Editing an antibody Fv against a YlbF family regulator

The starting design is an antibody Fv modelled against helices of a YlbF family regulator from the Terrabacteria group. All structures and binding effects here are computed predictions, not experimental results.

Target: MNKVEIALNALTTELANDKRVVEFKKVKALIESDAYLKNAEARLKELQRLMTQNAFNEEKHNEYKREYLRLKNNYETHPYLINYNSLLSEIEDLLYSLKTVIE

Starting design: VH: EVQLVESGGGLVQPGGSLRLSCSASGFTFSKFRMHWVRQVPGKGLVWISFTAAGLPVAAYADSVRGRFIISRDNAKNTLYLEMNNLRGEDTAVYYCAREINGVLDWGQGTLVTVSS VL: DIQLTQSPDSLAVSLGERATINCKSSQSLYREFRFSSALNWYQQRPGQPPRLLIHWADMLHSGVPDRFSGSGFGTDFTLTITSLQAEDVAIYYCQQGYTIEVTFGQGTKLEIK

Here is the predicted structure of the unmutated complex.
């Protein structure tokens, strides 16, 4: 066992206990288990396919695009998603701070 | 009414130094990641540096690392860029930008000209 | 780093016609739980700062005319301007927001034919 491996294990443990990381994992699990959000995700995927399939039918494409944008907005403003994105931004900054220390 | 106003640009000799300021209003400055982006006249947009909202974290493009220092004063709602050892290639309009989830809001820009 | 390549570098389009600008990313910009890619479009008129048009591939920014639209997924993105107006003469940039170190396409100059 070398010094680098010991240091990396300690860093990984410290990251796993960080309050932001713990809360991020909790919110991610809530999103993945929520029936409403899962249904919205499935419909958004379907709408993306329908828009692609109807790329040359302007009327149909625009109909699906309007529904897609409305549902996407409702999905992204759900409290779980707002929390998820906020925590992700904070964790990205944290990882940058580790990048500068490790070099 | 979100506003970002850059100042401190001007003419400077090669090897000189300059400090840019960006005054922010209309939003809670301390909650947002802030960036500097520059544009050589007639050329494209190039990212320079960022500073985090809640952590003392910053990063720099390779072209300016070691010469430029980004900082912020949350009490004054002001972002700074200290530019040292300036070169001709640093001649550009410098934009202050606020970021929300990867999307940028821009200031008006301040011109820095490095000329002998 | 993430490289963005726009095409064409310049184009001329008649008033009232459709203009199409493409942006290609060297890697996927798709974000889990956004169902969208972190790709934004800006308009820059001469002597002005960039102005946001489209965020997250396809979301029209408030106050931007609906003749502007965005589409695309992952690595391939398109900005479309229908019914081109004289005030649409500008340089258009795509920008990735996937990494904190944002990068920009080289720009596309749009002119009236």
């Amino acid at each position: 066992m070398n010094k680098v491996e010991i240091a990396l294990n300690a860093l990984t443990t410290e990251l796993a206990n960080d309050k932001r990381v713990v809360e991020f994992k909790k919110v991610k699990a809530l999103i993945e288990s929520d029936a409403y959000l899962k249904n919205a995700e499935a419909r958004l995927k379907e709408l993306q396919r329908l828009m692609t399939q109807n790329a040359f039918n302007e009327e149909k494409h625009n109909e699906y695009k309007r529904e897609y944008l409305r549902l996407k907005n409702n999905y992204e403003t759900h409290p779980y998603l707002i929390n998820y994105n906020s925590l992700l931004s904070e964790i990205e900054d944290l990882l940058y701070s580790l990048k500068t220390v490790i070099e | 009414e979100v506003q970002l106003v850059e100042s401190g640009g001007g003419l400077v000799q090669p090897g000189g130094s300059l400090r840019l300021s960006c005054s922010a209003s209309g939003f809670t400055f301390s909650k947002f990641r802030m960036h500097w982006v520059r544009q050589v006249p007639g050329k494209g947009l190039v990212w320079i540096s960022f500073t985090a909202a809640g952590l003392p974290v910053a990063a720099y493009a390779d072209s300016v690392r070691g010469r430029f220092i980004i900082s912020r004063d949350n009490a004054k709602n002001t972002l700074y860029l200290e530019m040292n050892n300036l070169r001709g290639e640093d001649t550009a309009v410098y934009y202050c930008a606020r970021e929300i989830n990867g999307v940028l809001d821009w200031g008006q820009g301040t011109l820095v000209t490095v000329s002998s | 780093d993430i490289q963005l390549t726009q095409s064409p570098d310049s184009l001329a389009v008649s008033l009232g016609e459709r203009a199409t600008i493409n942006c290609k990313s060297s890697q996927s910009l798709y974000r889990e739980f956004r169902f969208s890619s972190a790709l934004n479009w800006y308009q820059q008129r001469p002597g002005q700062p960039p102005r946001l048009l489209i965020h997250w591939a396809d979301m029209l920014h408030s106050g931007v005319p609906d003749r502007f639209s965005g589409s695309g997924f992952g690595t391939d993105f398109t900005l479309t301007i229908t019914s081109l107006q004289a005030e649409d003469v500008a340089i258009y940039y795509c920008q990735q927001g996937y990494t904190i170190e944002v990068t920009f396409g080289q720009g596309t100059k749009l002119e009236i034919k």

Numbering runs sequentially along each chain. Heavy-chain CDR-H1 and CDR-H2 lie against target residues S89 to S97, with light-chain CDR-L3 alongside at E92 and Y96. Light-chain CDR-L1 reaches across to target E41, Y75 and Y84, while CDR-L2 meets L69 and K72.

1. Light-chain F35 in CDR-L1 rests against target E41, L44, K45 and Y75, and light-chain D58 in CDR-L2 touches L69 and pairs with K72. What does F35L+D58L do? The pair is predicted to be neutral, so the start remains the running best. Light-chain L35 keeps the ring's contacts, while L58 trades the salt bridge for packing against target K65 and Y68.

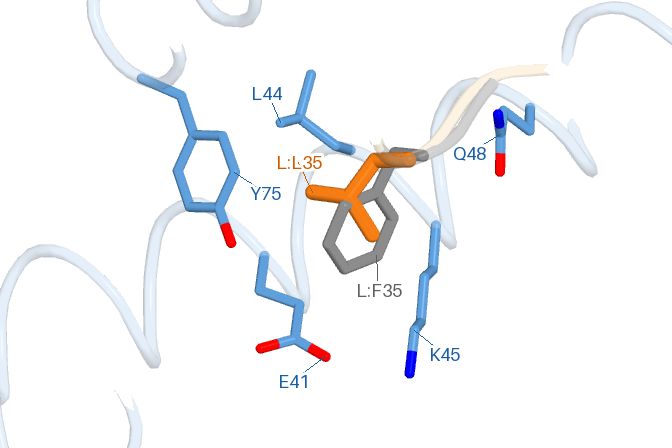
Light-chain F35L near target E41, L44, K45 and Y75, with the old side chain gray, the new one orange and target residues blue. In every panel, a dashed line is a polar contact in that particular model; the text goes by what most predictions agree on, which may be fewer bonds.

2. Heavy-chain R33 in CDR-H1 hydrogen-bonds to target S89 and forms salt bridges with E92 and D93. How does heavy-chain R33A + light-chain F35Y fare? It is predicted to bind far worse, and no reliable pose emerges. Leaving two acids without their positive partner is a plausible cause, though the tyrosine may contribute.

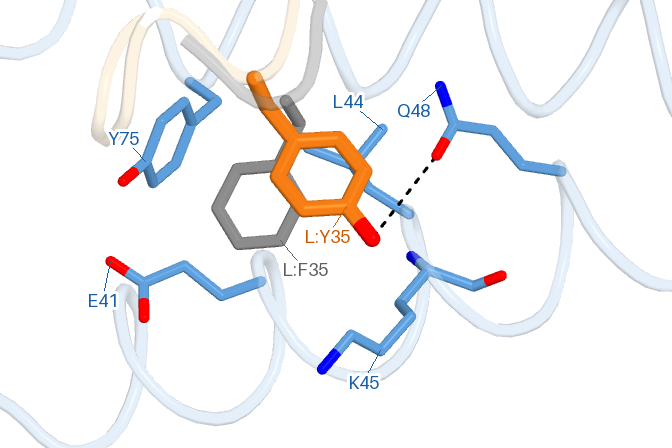
Light-chain F35Y near target E41, L44, K45 and Y75.

3. In CDR-L1, light-chain F33 leans on target Y84, and light-chain S36 hydrogen-bonds to K72. What follows from F33A+S36T? Predicted binding hardly changes. The alanine only grazes target Y84, while threonine, which also carries a hydroxyl, keeps the bond to K72 and adds packing there.

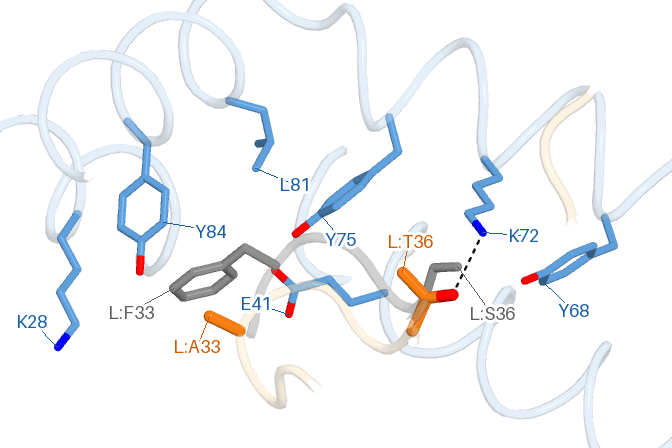
Light-chain F33A+S36T near target K72, Y75 and Y84.

4. Heavy-chain A52 in CDR-H2 sits against target D93, and light-chain E101 in CDR-L3 both touches and hydrogen-bonds to Y96. What about heavy-chain A52G + light-chain E101Q? The pair is predicted to diminish binding. Glycine scarcely reaches target D93, and glutamine keeps the bond to Y96 but loses the packing. Either loosened contact could be responsible.

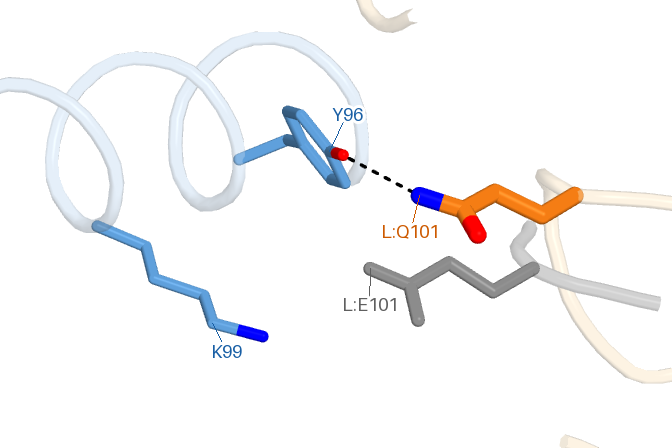
Light-chain E101Q near target Y96 and K99.

5. Heavy-chain F50 in CDR-H2 lies against target Y96. How does F50L compare? It is about level by the score. Leucine makes no lasting target contact, suggesting that the ring adds little where several other side chains already surround that tyrosine.

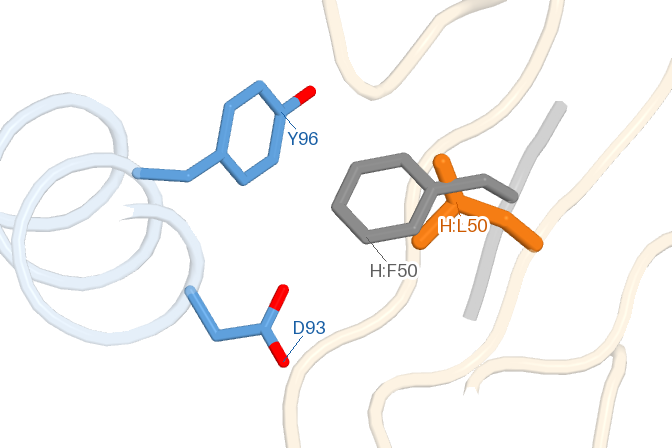
Heavy-chain F50L near target D93 and Y96.

6. Light-chain R31 in CDR-L1 shares target E92 with heavy-chain R33, each forming a salt bridge. What happens with heavy-chain R33T + light-chain R31L+F35Y? The set is predicted to be strongly deleterious, and the pose is uncertain. Stripping both positive charges from the acidic patch may explain it, but the tyrosine is again a confounder.

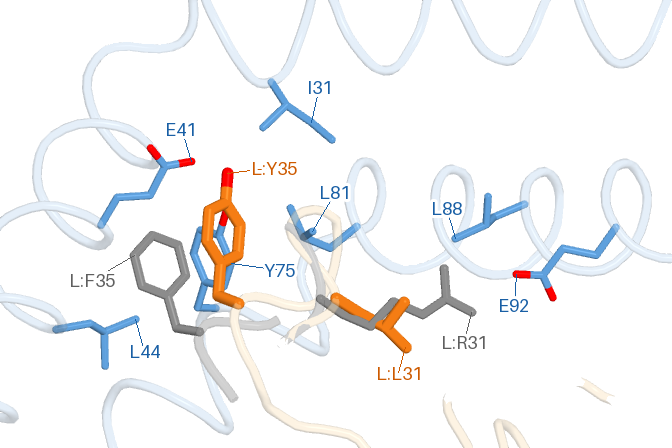
Light-chain F35Y and R31L laid onto the earlier design's pose, near target E41, Y75 and E92.

7. Light-chain S36 offers its hydroxyl to target K72. What does S36A do alone? It is predicted to bind worse. Alanine only brushes target Y68 and K72. Since threonine keeps the bond and is tolerated in step 3, the hydroxyl probably matters.

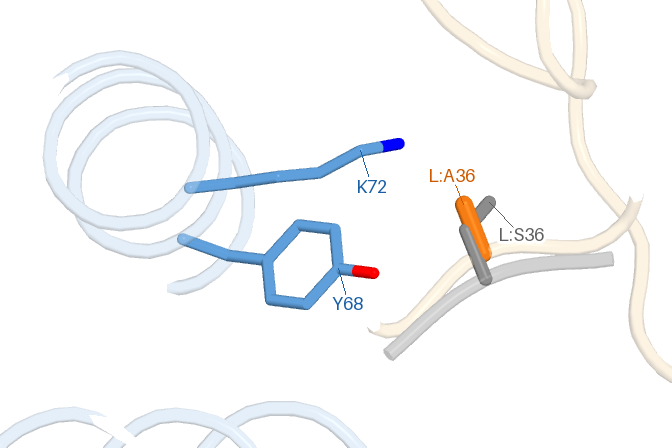
Light-chain S36A near target Y68 and K72.

8. Light-chain E32 has no stable target contact, light-chain F33 touches Y84, and light-chain I100 in CDR-L3 meets E92 and Y96. How does E32D+F33Y+I100Y fare? It is inferior by the score. Light-chain Y33 adds contact with target L88, and light-chain Y100 bonds to the backbone of target E92. However, light-chain R31 loses its salt bridge and light-chain E101 its hydrogen bond, so the added bulk may disturb its neighbours.

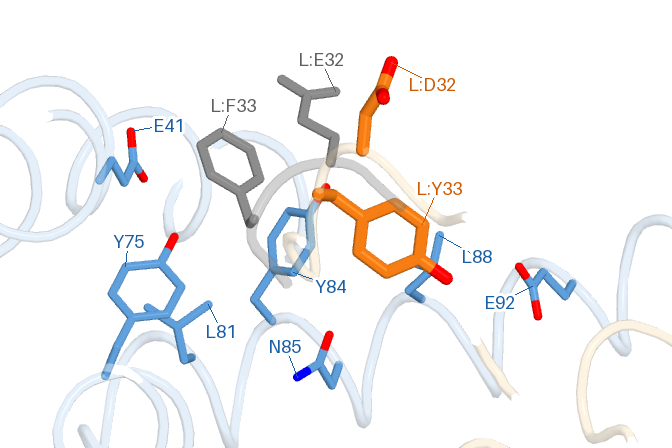
Light-chain F33Y and E32D near target Y84, N85 and L88.

9. Light-chain R31 pairs with target E92, and light-chain F35 fills the patch around L44 and Y75. What is the effect of R31V+F35S? The edits are predicted to diminish binding. Neither new residue holds on to the target. Serine may be too small and polar for the patch, though neither edit is tested alone.

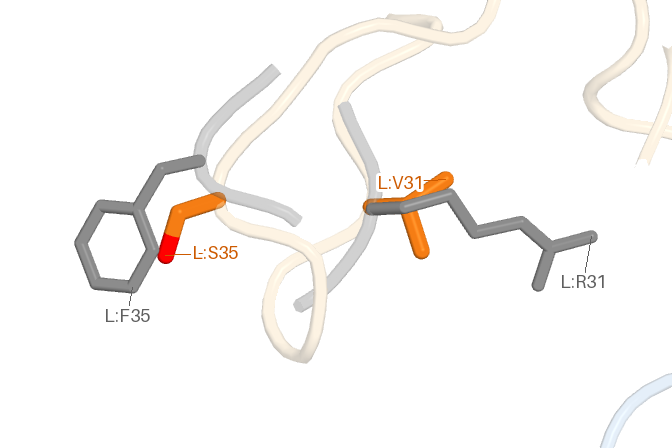
Light-chain F35S and R31V, with the old binder laid onto the new pose and no target residue close enough to draw.

10. Take those two positions again, plus light-chain F33 against target Y84. What does R31E+F33Y+F35M do? It is predicted to be neutral. The salt bridge goes, but methionine preserves the ring's packing, and tyrosine reaches target K28 and hydrogen-bonds to target E32. Light-chain R31 therefore looks replaceable, at least in this combination.

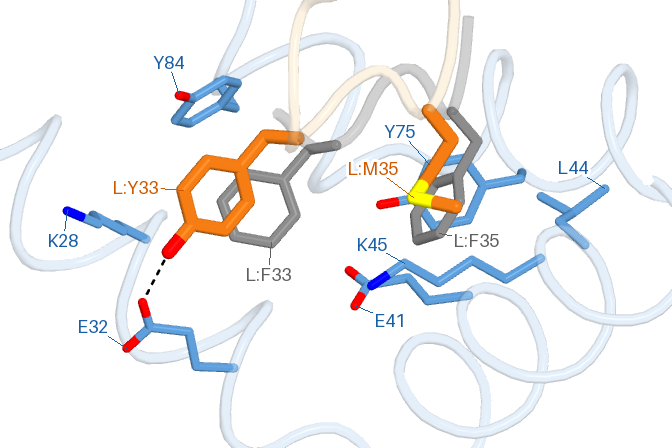
Light-chain F35M and F33Y near target K28, E32, L44, Y75 and Y84.

11. Besides its packing, light-chain F35 has backbone hydrogen bonds with target Q48 and Y68. How does F35L fare alone? It is predicted to boost binding and becomes the running best. Leucine retains only the contacts with target E41 and L44, so contacts do not explain the gain. A smaller hydrophobic side chain may fit more easily, and light-chain D58L may mask that benefit in step 1.

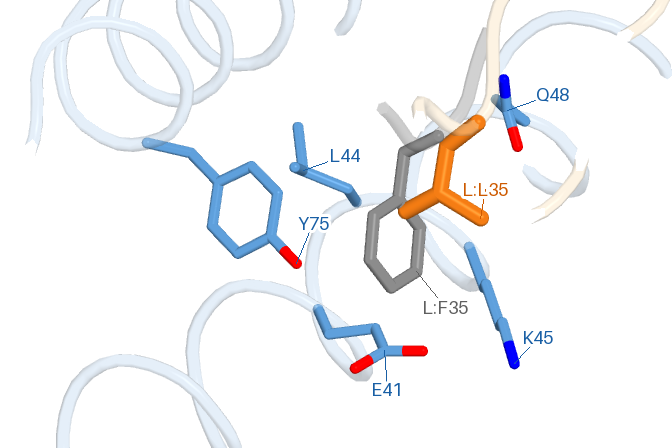
Light-chain F35L near target E41, L44, K45 and Y75.

12. Light-chain F33 now touches target I31 and Y84, and heavy-chain R33 still holds S89, E92 and D93. What about heavy-chain R33H + light-chain F33I? The pair is predicted to bind far worse, with no dependable pose. Histidine is shorter than arginine and mostly uncharged. All three replacements of this arginine coincide with a large drop, which implicates it, although each has companion edits.

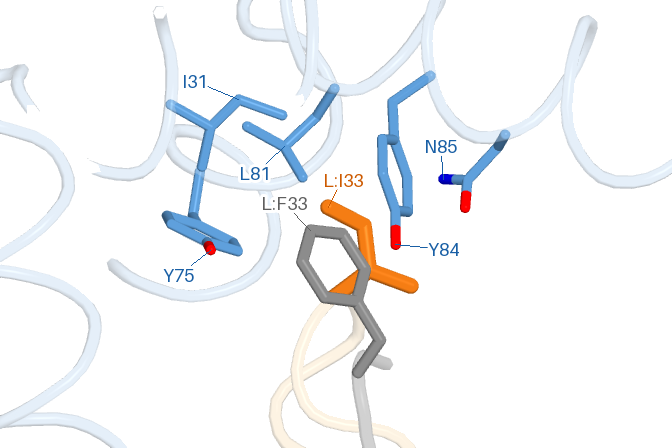
Light-chain F33I near target I31, L81 and Y84.

13. Light-chain F33 rests on target I31 and Y84, and light-chain D58 meets L69 and K72. What does F33P+D58E bring? It is superior by the score, and both edits are carried forward. Proline adds contact with target L81 and a backbone hydrogen bond with Y75. Glutamate keeps the target K72 salt bridge and bonds to Y68. A reshaped loop, the longer acid, or both could account for the gain.

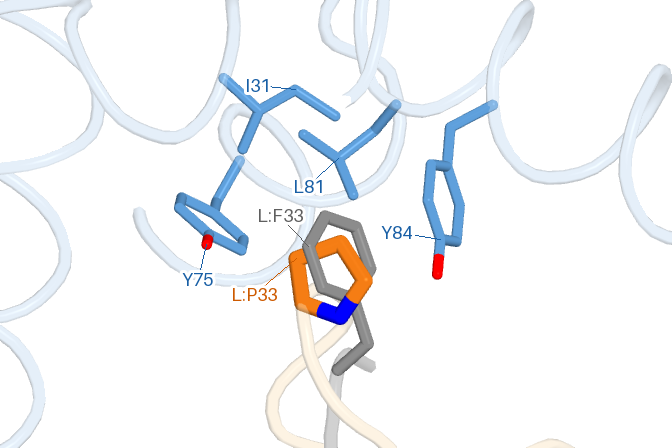
Light-chain F33P near target I31, Y75, L81 and Y84.

14. Heavy-chain F32 in CDR-H1, heavy-chain G54 in CDR-H2 and light-chain V102 in CDR-L3 all lack persistent target contacts. What comes of heavy-chain F32H+G54K + light-chain V102L? The set is predicted to be neutral and is not kept. Lysine forms a salt bridge with target E90, perhaps too exposed to count for much, while the other two stay clear of the target.

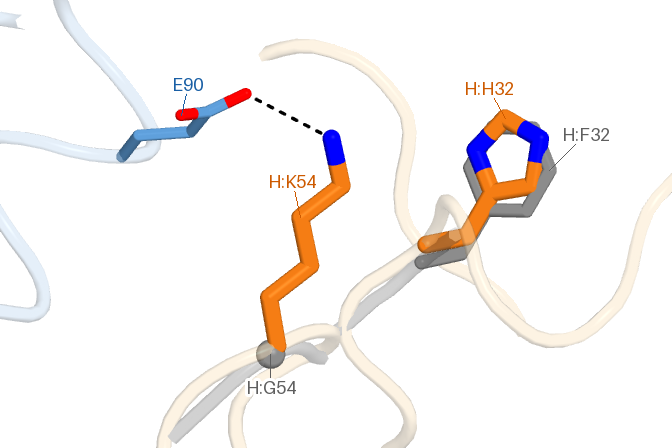
Heavy-chain G54K and F32H, with target E90.

15. Light-chain P33 contacts target I31, Y75, L81 and Y84, while heavy-chain G54 and light-chain A38 in CDR-L1 have no firm contact. How does heavy-chain G54K + light-chain P33A+A38L fare? It is predicted to be beneficial, and all three edits enter the running best. Lysine merely skims target E90, leucine makes no steady contact, and alanine has a backbone hydrogen bond with Y84. Light-chain R34 gains a bond to target N85 and heavy-chain N101 one to S89, while light-chain R31 releases E92. The loops may settle differently, but no single edit can be credited.

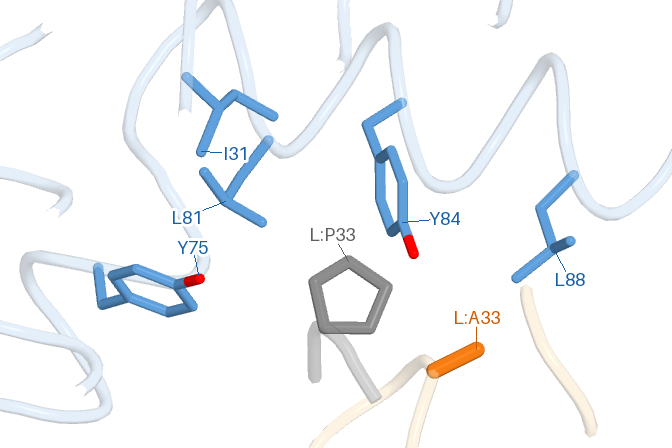
Light-chain P33A near target I31, L81 and Y84.

16. Light-chain E58 now hydrogen-bonds to target Y68 and lies against Y68 and L69. What does E58L do? It is predicted to be neutral, so glutamate stays. Leucine keeps contact with target Y68, suggesting that packing can serve here. Unlike aspartate in step 1, the outgoing acid has no salt bridge to lose.

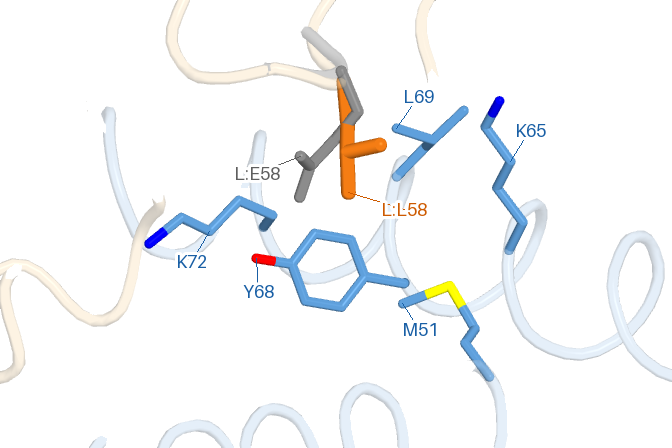
Light-chain E58L near target Y68, L69 and K72.

The overall best comes from step 15 and carries heavy-chain G54K and light-chain F33A+F35L+A38L+D58E. It is predicted to bind far better than the start, with a confidently modelled interface.

Final design: VH: EVQLVESGGGLVQPGGSLRLSCSASGFTFSKFRMHWVRQVPGKGLVWISFTAAKLPVAAYADSVRGRFIISRDNAKNTLYLEMNNLRGEDTAVYYCAREINGVLDWGQGTLVTVSS VL: DIQLTQSPDSLAVSLGERATINCKSSQSLYREARLSSLLNWYQQRPGQPPRLLIHWAEMLHSGVPDRFSGSGFGTDFTLTITSLQAEDVAIYYCQQGYTIEVTFGQGTKLEIK

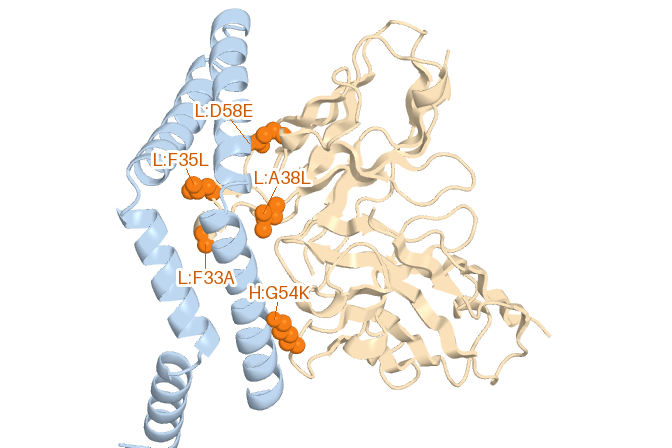
The whole final complex, with the target pale blue, the binder pale orange and side chains that differ from the start as orange spheres.

The predictions favor arginine at heavy-chain 33, facing target E92 and D93, and a hydroxyl at light-chain 36 for target K72. They favor leucine at light-chain 35, against target E41, K45 and Y75, and close packing around target D93 and Y96, as supplied by heavy-chain A52 and light-chain I100 and E101. Light-chain 33 and heavy-chain 50 need no aromatic ring, and light-chain 58 accepts glutamate or leucine beside target Y68 in the final setting. The clearest things to avoid are removing the light-chain 36 hydroxyl and replacing heavy-chain R33. Serine or tyrosine at light-chain 35 and tyrosine at light-chain 100 are also suspect, though they appear only alongside other edits.